# Minibinder variants against a Paracoccus gene transfer agent family protein

The target is a gene transfer agent family protein from Paracoccus.

Target sequence: MLALTMTWPGGEHPFRLALAQLEGLQQKTDAGPEWLLFRLQSGQWLATEIFETLRFGLIGGGMGDSEAARLVGNALDRHPLISFKVPALQVLTAALYGPLDDMPGKQTLASEETPETTPEES

Starting binder sequence: SLEARLAARERAAGILTQLIDEQVALLEELGAALAAGDEAAAEEYDIVEKNIETLLKLLRNLFRRLRRHASGREIRSYDRRMRRQERAFERAIN

Co-folded model of the target and the binder:
């Protein structure tokens, strides 16, 4: 599962929610990832849901735990909380629906524009 | 099941489309603020522009996956929907 590199109010960083991050996020928010996505989309989100989604995303993308918490916290101090809803939704959507590529045969091969290596194309 | 996975992908495409619509509207509002001399809008404008670029990339990838199991009519519909979103963004950044 590849990281989603995105620009957000805290900068530009890779985000990834692997199984370990999804489990941690689920524990912190008491919500499964599809339910969390629905809450974010429908405006029923909590501040901790946005914070933890971005924090765990950064950790899964390779950032240390303490630095991730500090970075998200600092960004939240500089911008309204609503500015982070879309980035959080991007990270969750990528994790749940297979962002760019989730296939084992896909690697850092430069030809992303060729037809994917799916056995049949119909 | 395959039908369940396709239905989930269609729902995700709808979510992404709605988010793009919302972000494009915000981008237009921020663009108007910039034109009126509100320099503070510049940072948020750039962030929202980047949001839309990422959302379009995710939507394009999702439609690509949906096309694998789609009829010719469905493929044309996905292409129209994708193009509509891309053009809305292009108009907004002008």

Every structure and every change in binding described here is a computational prediction, not a measurement.

## 1. Glu22 to Ala, Asn61 to Leu, Arg64 to Thr

The first mutant combines Glu22 to Ala, Asn61 to Leu and Arg64 to Thr, and computed binding goes down sharply from the start. Asn61, on binder helix 2, hydrogen-bonds to the backbone of target Pro99, whereas leucine can only lean against that residue. On helix 1, Ala22 gives up a glancing contact with target Lys85, while position 64 has no steady partner either way. The lost hydrogen bond may contribute, and new contacts in the shifted pose do not compensate.

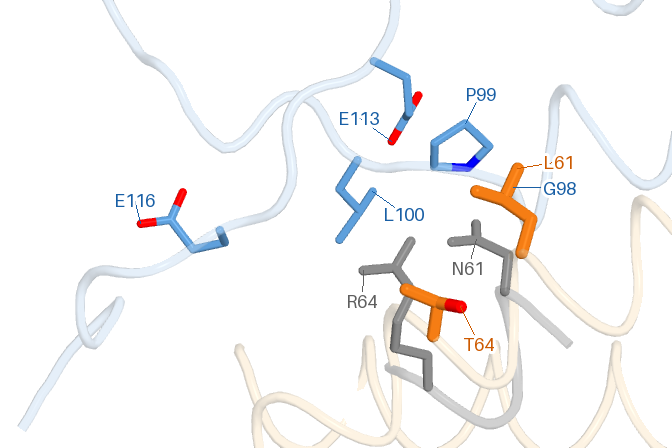
Asn61 to Leu and Arg64 to Thr near target Gly98, Pro99 and Leu100, with old side chains gray, new ones orange and target residues blue. Throughout, dashed lines are the polar contacts of just the one model drawn; the text goes by what most predictions agree on, which may be fewer bonds.

## 2. Thr54 to Asn, Asn61 to Phe, Arg65 to His

Thr54 to Asn, Asn61 to Phe and Arg65 to His together give a large predicted loss. In the starting design, Thr54 rests against target Leu4 and Gln90, and Arg65 grazes the target loop around Gly98. The mutant cannot be placed reliably, so its contacts offer no explanation, although phenylalanine cannot reproduce the side-chain hydrogen bond of Asn61.

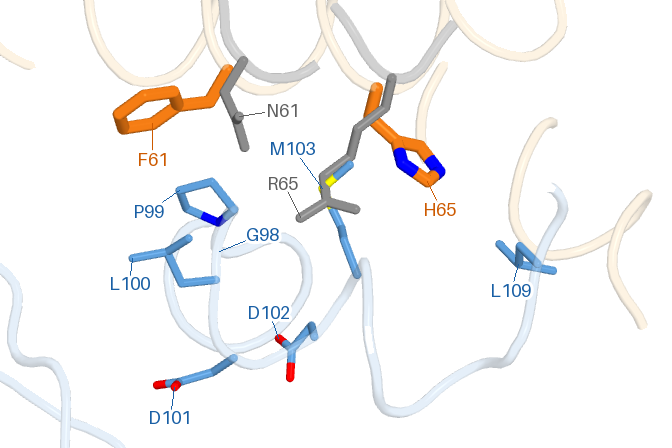
Asn61 to Phe and Arg65 to His beside target Gly98 through Met103.

## 3. Lys57 to Arg

Lys57 to Arg is computed to be favorable, and this mutant becomes the current lead. The lysine, on helix 2, lies against target Leu100, while arginine hydrogen-bonds to the backbone of Thr5 in a target strand. Guanidinium groups suit exposed backbone carbonyls, but the binder also shifts and brings Glu43 against target His79, so the gain may not come from that bond itself.

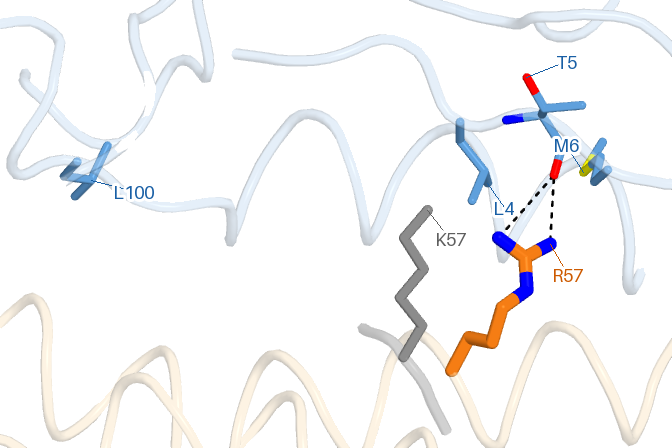
Lys57 to Arg with target Leu4, Thr5, Met6 and Leu100.

## 4. Ala8 to Ser, Arg65 to Gln

With Ala8 to Ser and Arg65 to Gln, computed binding goes up, and both are carried forward. Ala8, on helix 1, simply touches target Tyr97, whereas serine hydrogen-bonds to target Glu34 and Tyr97. Gln65 replaces a faint contact with target Pro99 by a hydrogen bond to the Tyr97 backbone.

As the pose adjusts, binder Arg9 meets target Tyr97, Arg11 forms a salt bridge with target Glu34 and Ile15 reaches target Leu37, while Glu43 eases away from target His79. Better polar pairing probably helps, though neither mutation is tested alone.

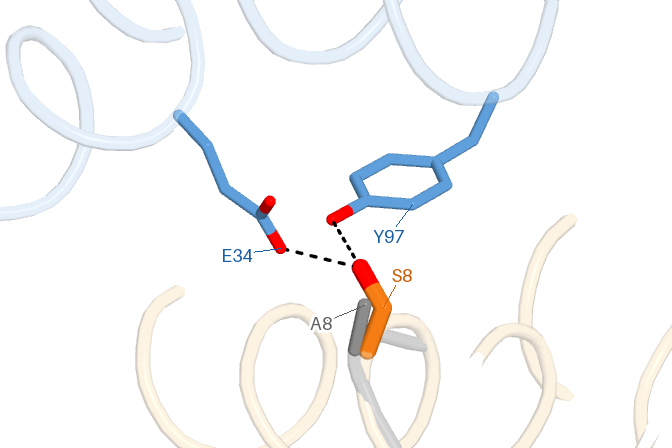
Ala8 to Ser with target Glu34 and Tyr97, the old binder superposed on the new pose.

## 5. Leu55 to Met, Asn61 to Tyr

Predicted affinity is much lower after Leu55 to Met and Asn61 to Tyr. Methionine keeps leucine's contact with target Val86 and adds Gln90. Tyrosine keeps asparagine's bond to the target Gly98 backbone and adds others at Tyr97 and Leu100. However, the binder moves, parting Leu58 from target Ala94 and Gln65 from target Tyr97. The new side chains may gain their contacts at their neighbors' expense.

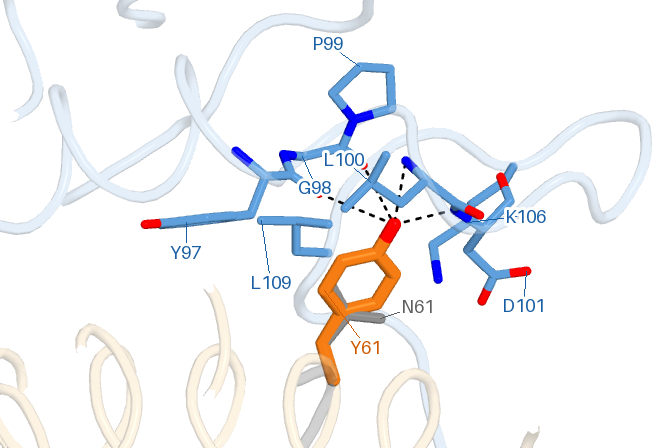
Asn61 to Tyr along target Tyr97 through Asp101, the old binder superposed on the new pose.

## 6. Asn51 to Tyr, Thr54 to His

Asn51 to Tyr with Thr54 to His is computed to be strongly unfavorable. Both original residues sit midway along helix 2 by target Gln90, to which Asn51 makes a backbone hydrogen bond. Tyr51 loses that bond and spreads onto target Leu89, while His54 leaves target Leu4 and bonds to target Gln90 and Thr93. The binder adopts a different pose, suggesting that the original one cannot house both rings.

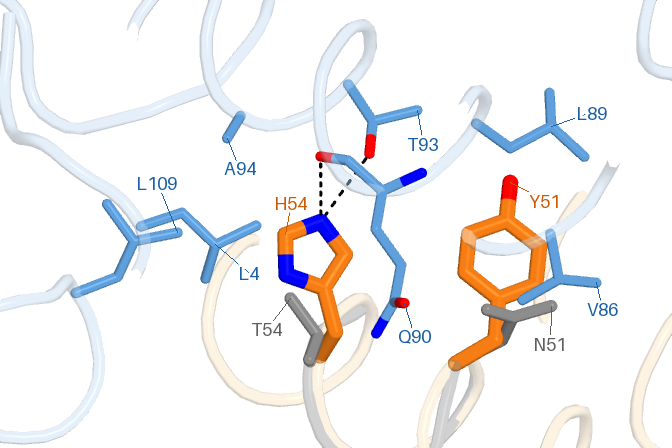
Asn51 to Tyr and Thr54 to His near target Val86, Leu89, Gln90 and Thr93, the old binder superposed on the new pose.

## 7. Ile15 to Thr, Lys50 to Leu, Thr54 to Phe

Combining Ile15 to Thr, Lys50 to Leu and Thr54 to Phe sends computed binding far down. In the current lead, Ile15 contacts target Leu37 and Gln41, and Lys50 lies along target Thr7. The mutant's placement is too uncertain to read. Crowding at position 54 is plausible, as is the loss of nonpolar surface at 15.

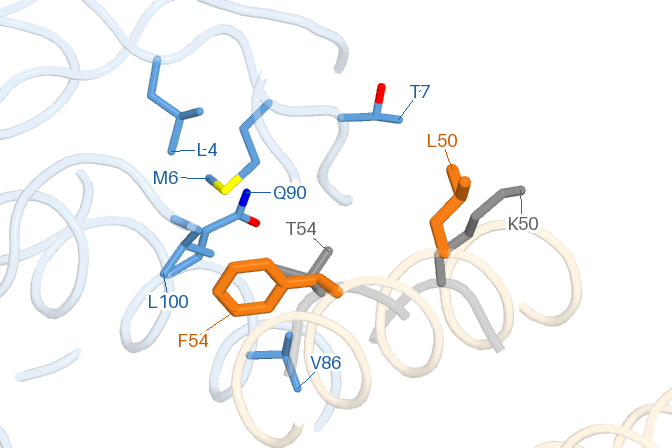
Thr54 to Phe and Lys50 to Leu near target Leu4, Thr7 and Gln90.

## 8. Ser8 to Phe, Ile15 to Tyr, Gln65 to Leu

Ser8 to Phe, Ile15 to Tyr and Gln65 to Leu produce a large predicted loss. No dependable model of the complex emerges. On chemical grounds, the new side chains at 8 and 65 cannot keep the hydrogen bonds to target Glu34 and Tyr97, and Tyr15 adds bulk beside target Gln41.

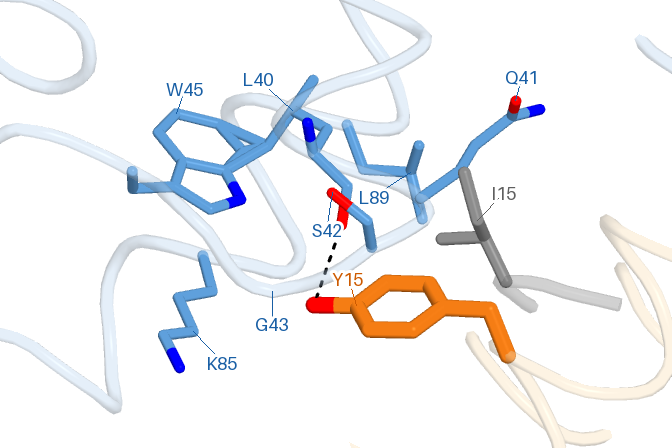
Ile15 to Tyr near target Leu40, Gln41, Trp45 and Leu89.

## 9. Glu43 to Leu, Leu58 to Val

Glu43 to Leu plus Leu58 to Val leaves predicted affinity far lower. Glu43 only skims target His79, whereas Leu58 nestles among Gln90, Thr93 and Ala94 on a target helix. That makes the shorter valine the likelier cause, but the mutant has no trustworthy pose in which to check.

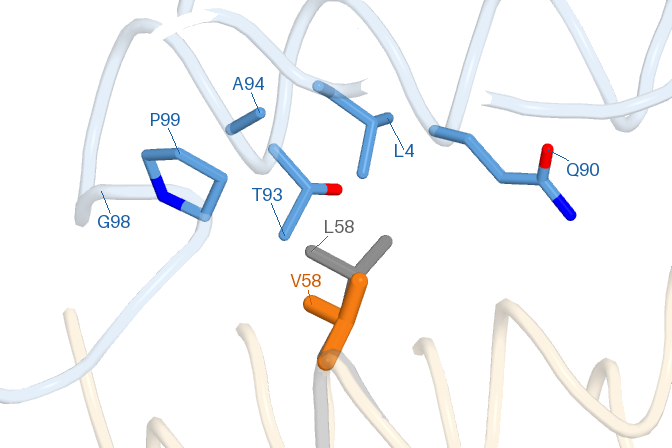
Leu58 to Val near target Gln90, Thr93 and Ala94, the mutant superposed on the earlier design's pose.

## 10. Asn61 to Arg

On its own, Asn61 to Arg is computed to be unfavorable. Asparagine hydrogen-bonds to the target Gly98 backbone and rests against Leu100. Arginine only brushes this loop and forms no salt bridge, despite nearby target Asp101 and Asp102. A short amide seems to fit here better than a long, complementary charge.

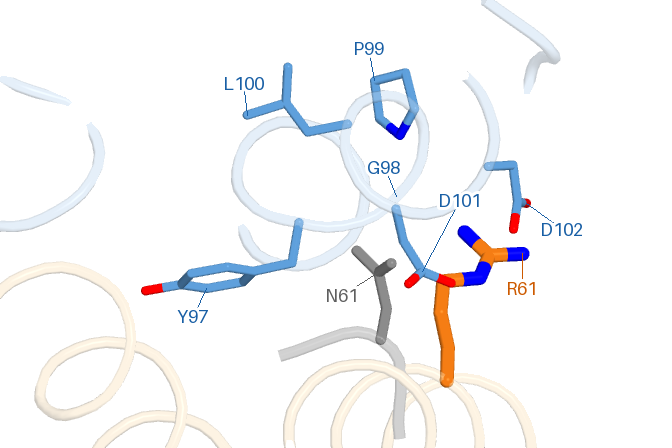
Asn61 to Arg beside target Tyr97 through Asp102.

## 11. Arg57 to Lys

The reversion Arg57 to Lys leaves computed binding essentially unchanged, and the current lead keeps arginine. Lysine trades the hydrogen bond to the target Thr5 backbone for its former contact with target Leu100. Arginine's earlier advantage apparently depends on context, fading once Ser8 and Gln65 are present.

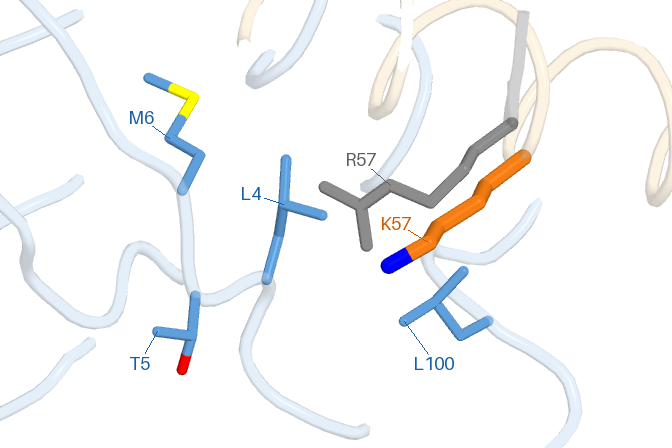
Arg57 to Lys with target Thr5 and Leu100.

## 12. Arg57 to Ile, Leu58 to Ser

Computed binding goes down steeply with Arg57 to Ile and Leu58 to Ser. Neither new residue holds a contact, so the bond to target Thr5 and the packing around target Ala94 both vanish. Helix 1 also resettles, and Ser8 loses its bonds to target Glu34 and Tyr97. Removing support from helix 2 appears to disturb the wider interface.

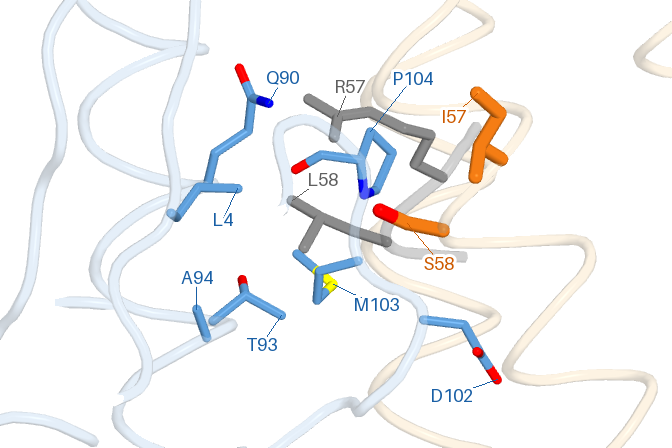
Leu58 to Ser and Arg57 to Ile near target Leu4, Gln90, Thr93 and Ala94.

## 13. Arg11 to Leu, Leu55 to Glu

Pairing Arg11 to Leu with Leu55 to Glu brings a large predicted loss. Leu11 forfeits the salt bridge to target Glu34. Glu55 hydrogen-bonds to target Gln90 but leaves Val86, and binder Ile47 slips off target Pro9. The missing ion pair and a charge placed by a nonpolar patch could each be costly.

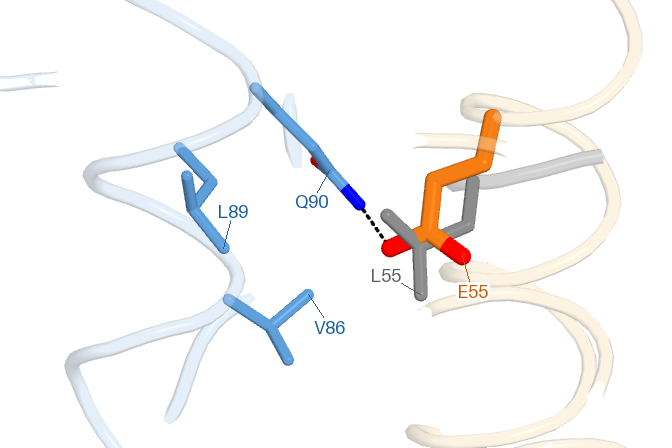
Leu55 to Glu with target Val86, Leu89 and Gln90.

## 14. Leu58 to Met

Leu58 to Met lowers predicted affinity. Methionine retains the contacts with target Gln90, Thr93 and Ala94 and extends to Leu4 and Leu100. Meanwhile binder Thr54 loses target Leu4, and Asn61 loses target Leu100. The longer side chain seems to displace its neighbors from surface they already cover.

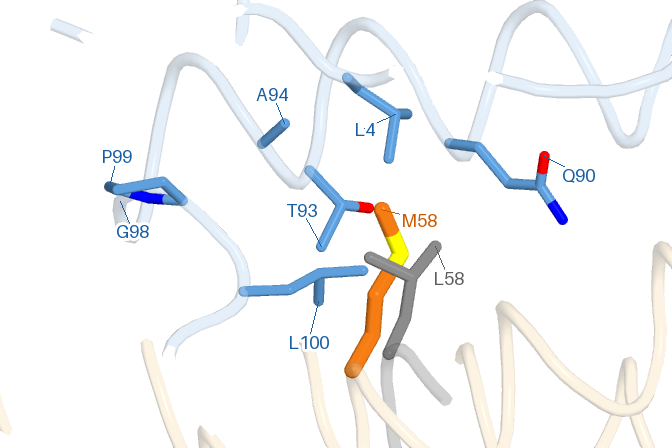
Leu58 to Met among target Leu4, Gln90, Thr93, Ala94 and Leu100.

## 15. Ser8 to Tyr, Ile47 to Gln

With Ser8 to Tyr and Ile47 to Gln, computed binding goes down. Gln47 keeps the contact with target Pro9, adds Trp8 and bonds to the Thr7 backbone. Tyr8, however, merely rests on target Glu34, without serine's hydrogen bonds. The shifted pose also breaks salt bridges from Arg11 to target Glu34 and from Arg64 to target Asp101, and these losses probably outweigh the additions.

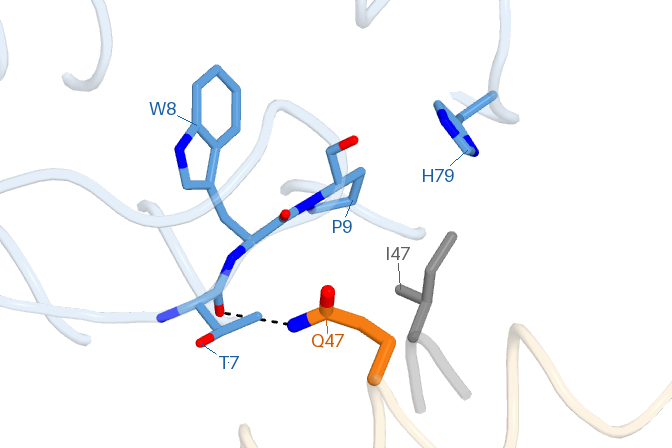
Ile47 to Gln with target Thr7, Trp8, Pro9 and His79.

## 16. Arg11 to Glu, Leu55 to Tyr

The mutant carrying Arg11 to Glu and Leu55 to Tyr is computed to be highly unfavorable. Its position on the target is unresolved, so any explanation rests on the current lead. There, Glu11 would face the like charge of target Glu34, and Tyr55 would need extra room against target Val86.

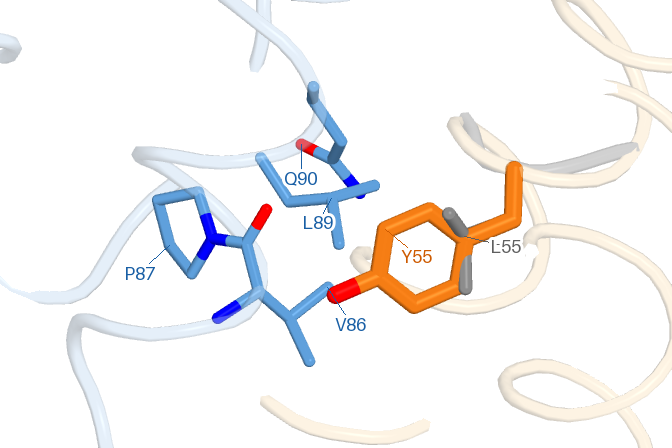
Leu55 to Tyr near target Val86, Pro87, Leu89 and Gln90, the mutant superposed on the earlier design's pose.

## 17. Leu55 to Val

Leu55 to Val alone makes predicted affinity much lower. Valine touches target Gln90 in place of Val86, and binder Ile47 loses target Pro9. A new salt bridge from Glu22 to target Lys85 does not make up the difference. Being hydrophobic seems insufficient at this position, where leucine's reach and shape probably matter.

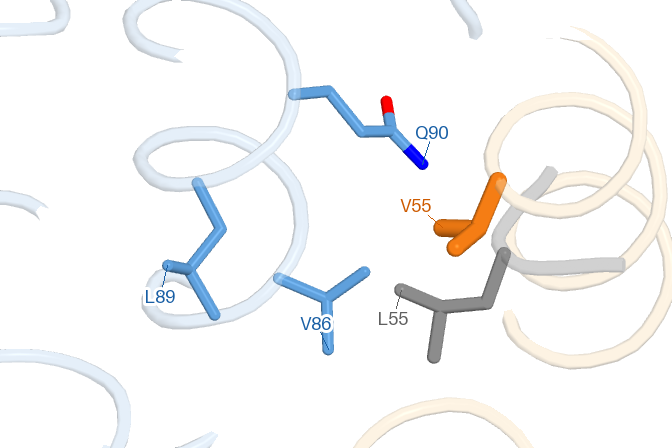
Leu55 to Val with target Val86, Leu89 and Gln90.

## 18. Leu19 to Ala, Asp46 to Tyr, Ile47 to Phe

Leu19 to Ala, Asp46 to Tyr and Ile47 to Phe yield a predicted gain, and all enter the current lead. Asp46 has no steady partner, but tyrosine lies against target Thr7. Phe47 extends isoleucine's contact with target Pro9 to Thr7 and Trp8.

On helix 1, Ala19 largely withdraws from target Val86 and Leu89, while Gln18 meets target Gln41 and Glu22 forms a salt bridge with target Lys85. The rings may cover the end of the target strand better, and alanine may let helix 1 settle, but their shares cannot be separated here.

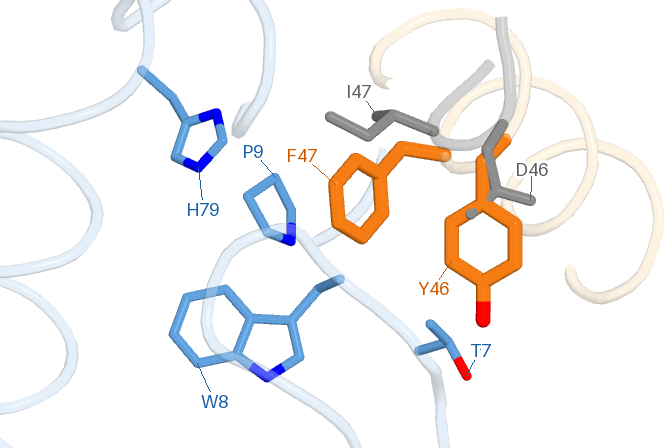
Ile47 to Phe and Asp46 to Tyr with target Thr7, Trp8, Pro9 and His79.

## 19. Arg5 to Glu, Phe47 to Ile

After Arg5 to Glu and Phe47 to Ile, predicted affinity is about the same, and the current lead stands. Binder position 5 has no lasting contact in either form. Ile47 keeps only target Pro9, Tyr46 leaves target Thr7, and Asn61 rearranges along the target loop. Phenylalanine therefore looks dispensable for the preceding gain.

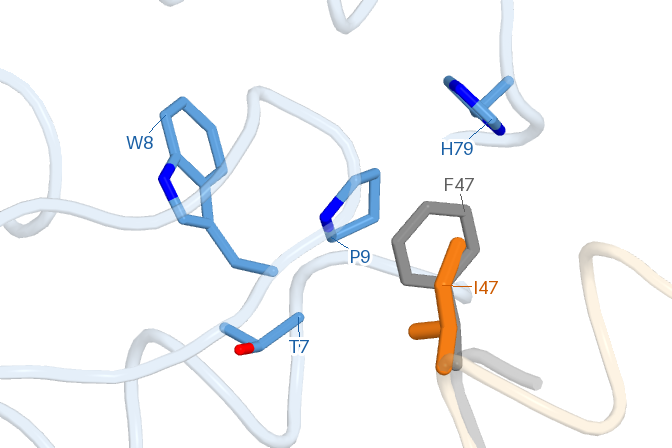
Phe47 to Ile with target Thr7, Trp8, Pro9 and His79.

## The final design and what the target favors

The best design overall is mutant 18, with predicted affinity far higher than the start's. It carries Ala8 to Ser, Leu19 to Ala, Asp46 to Tyr, Ile47 to Phe, Lys57 to Arg and Arg65 to Gln.

Final binder sequence: SLEARLASRERAAGILTQAIDEQVALLEELGAALAAGDEAAAEEYYFVEKNIETLLRLLRNLFRQLRRHASGREIRSYDRRMRRQERAFERAIN

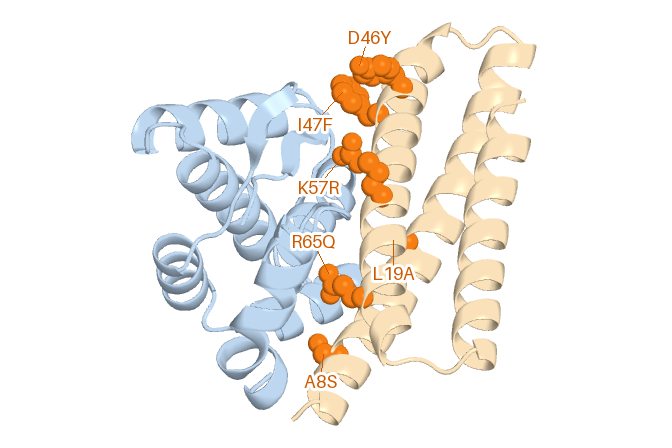
The final complex, with the target pale blue, the binder pale orange and side chains that differ from the start as orange spheres.

The predictions favor a closely fitted helix 2, with leucine at 55 against target Val86, leucine at 58 against target Gln90, Thr93 and Ala94, and asparagine at 61 bonding to the target backbone around Gly98. Single mutations support each of these. Compact Asn51 and Thr54 beside target Gln90 also appear preferred, though that evidence comes from combined mutations.

With the same caveat, the predictions favor polar partners for target Glu34 and Tyr97, namely a small hydroxyl at binder position 8, a positive charge at 11 and an amide at 65, along with isoleucine at 15 against target Leu37. Ala19 and Tyr46 belong to a favorable combination. In the backgrounds tested, 57 can be arginine or lysine once Ser8 and Gln65 are in place, and 47 can be phenylalanine or isoleucine.

The predictions disfavor reshaping either central leucine or replacing Asn61, and every mutant with an aromatic ring at 8, 15, 51, 54, 55 or 61 is computed to bind less well. Extra contacts at one side chain tend not to pay when its neighbors lose theirs.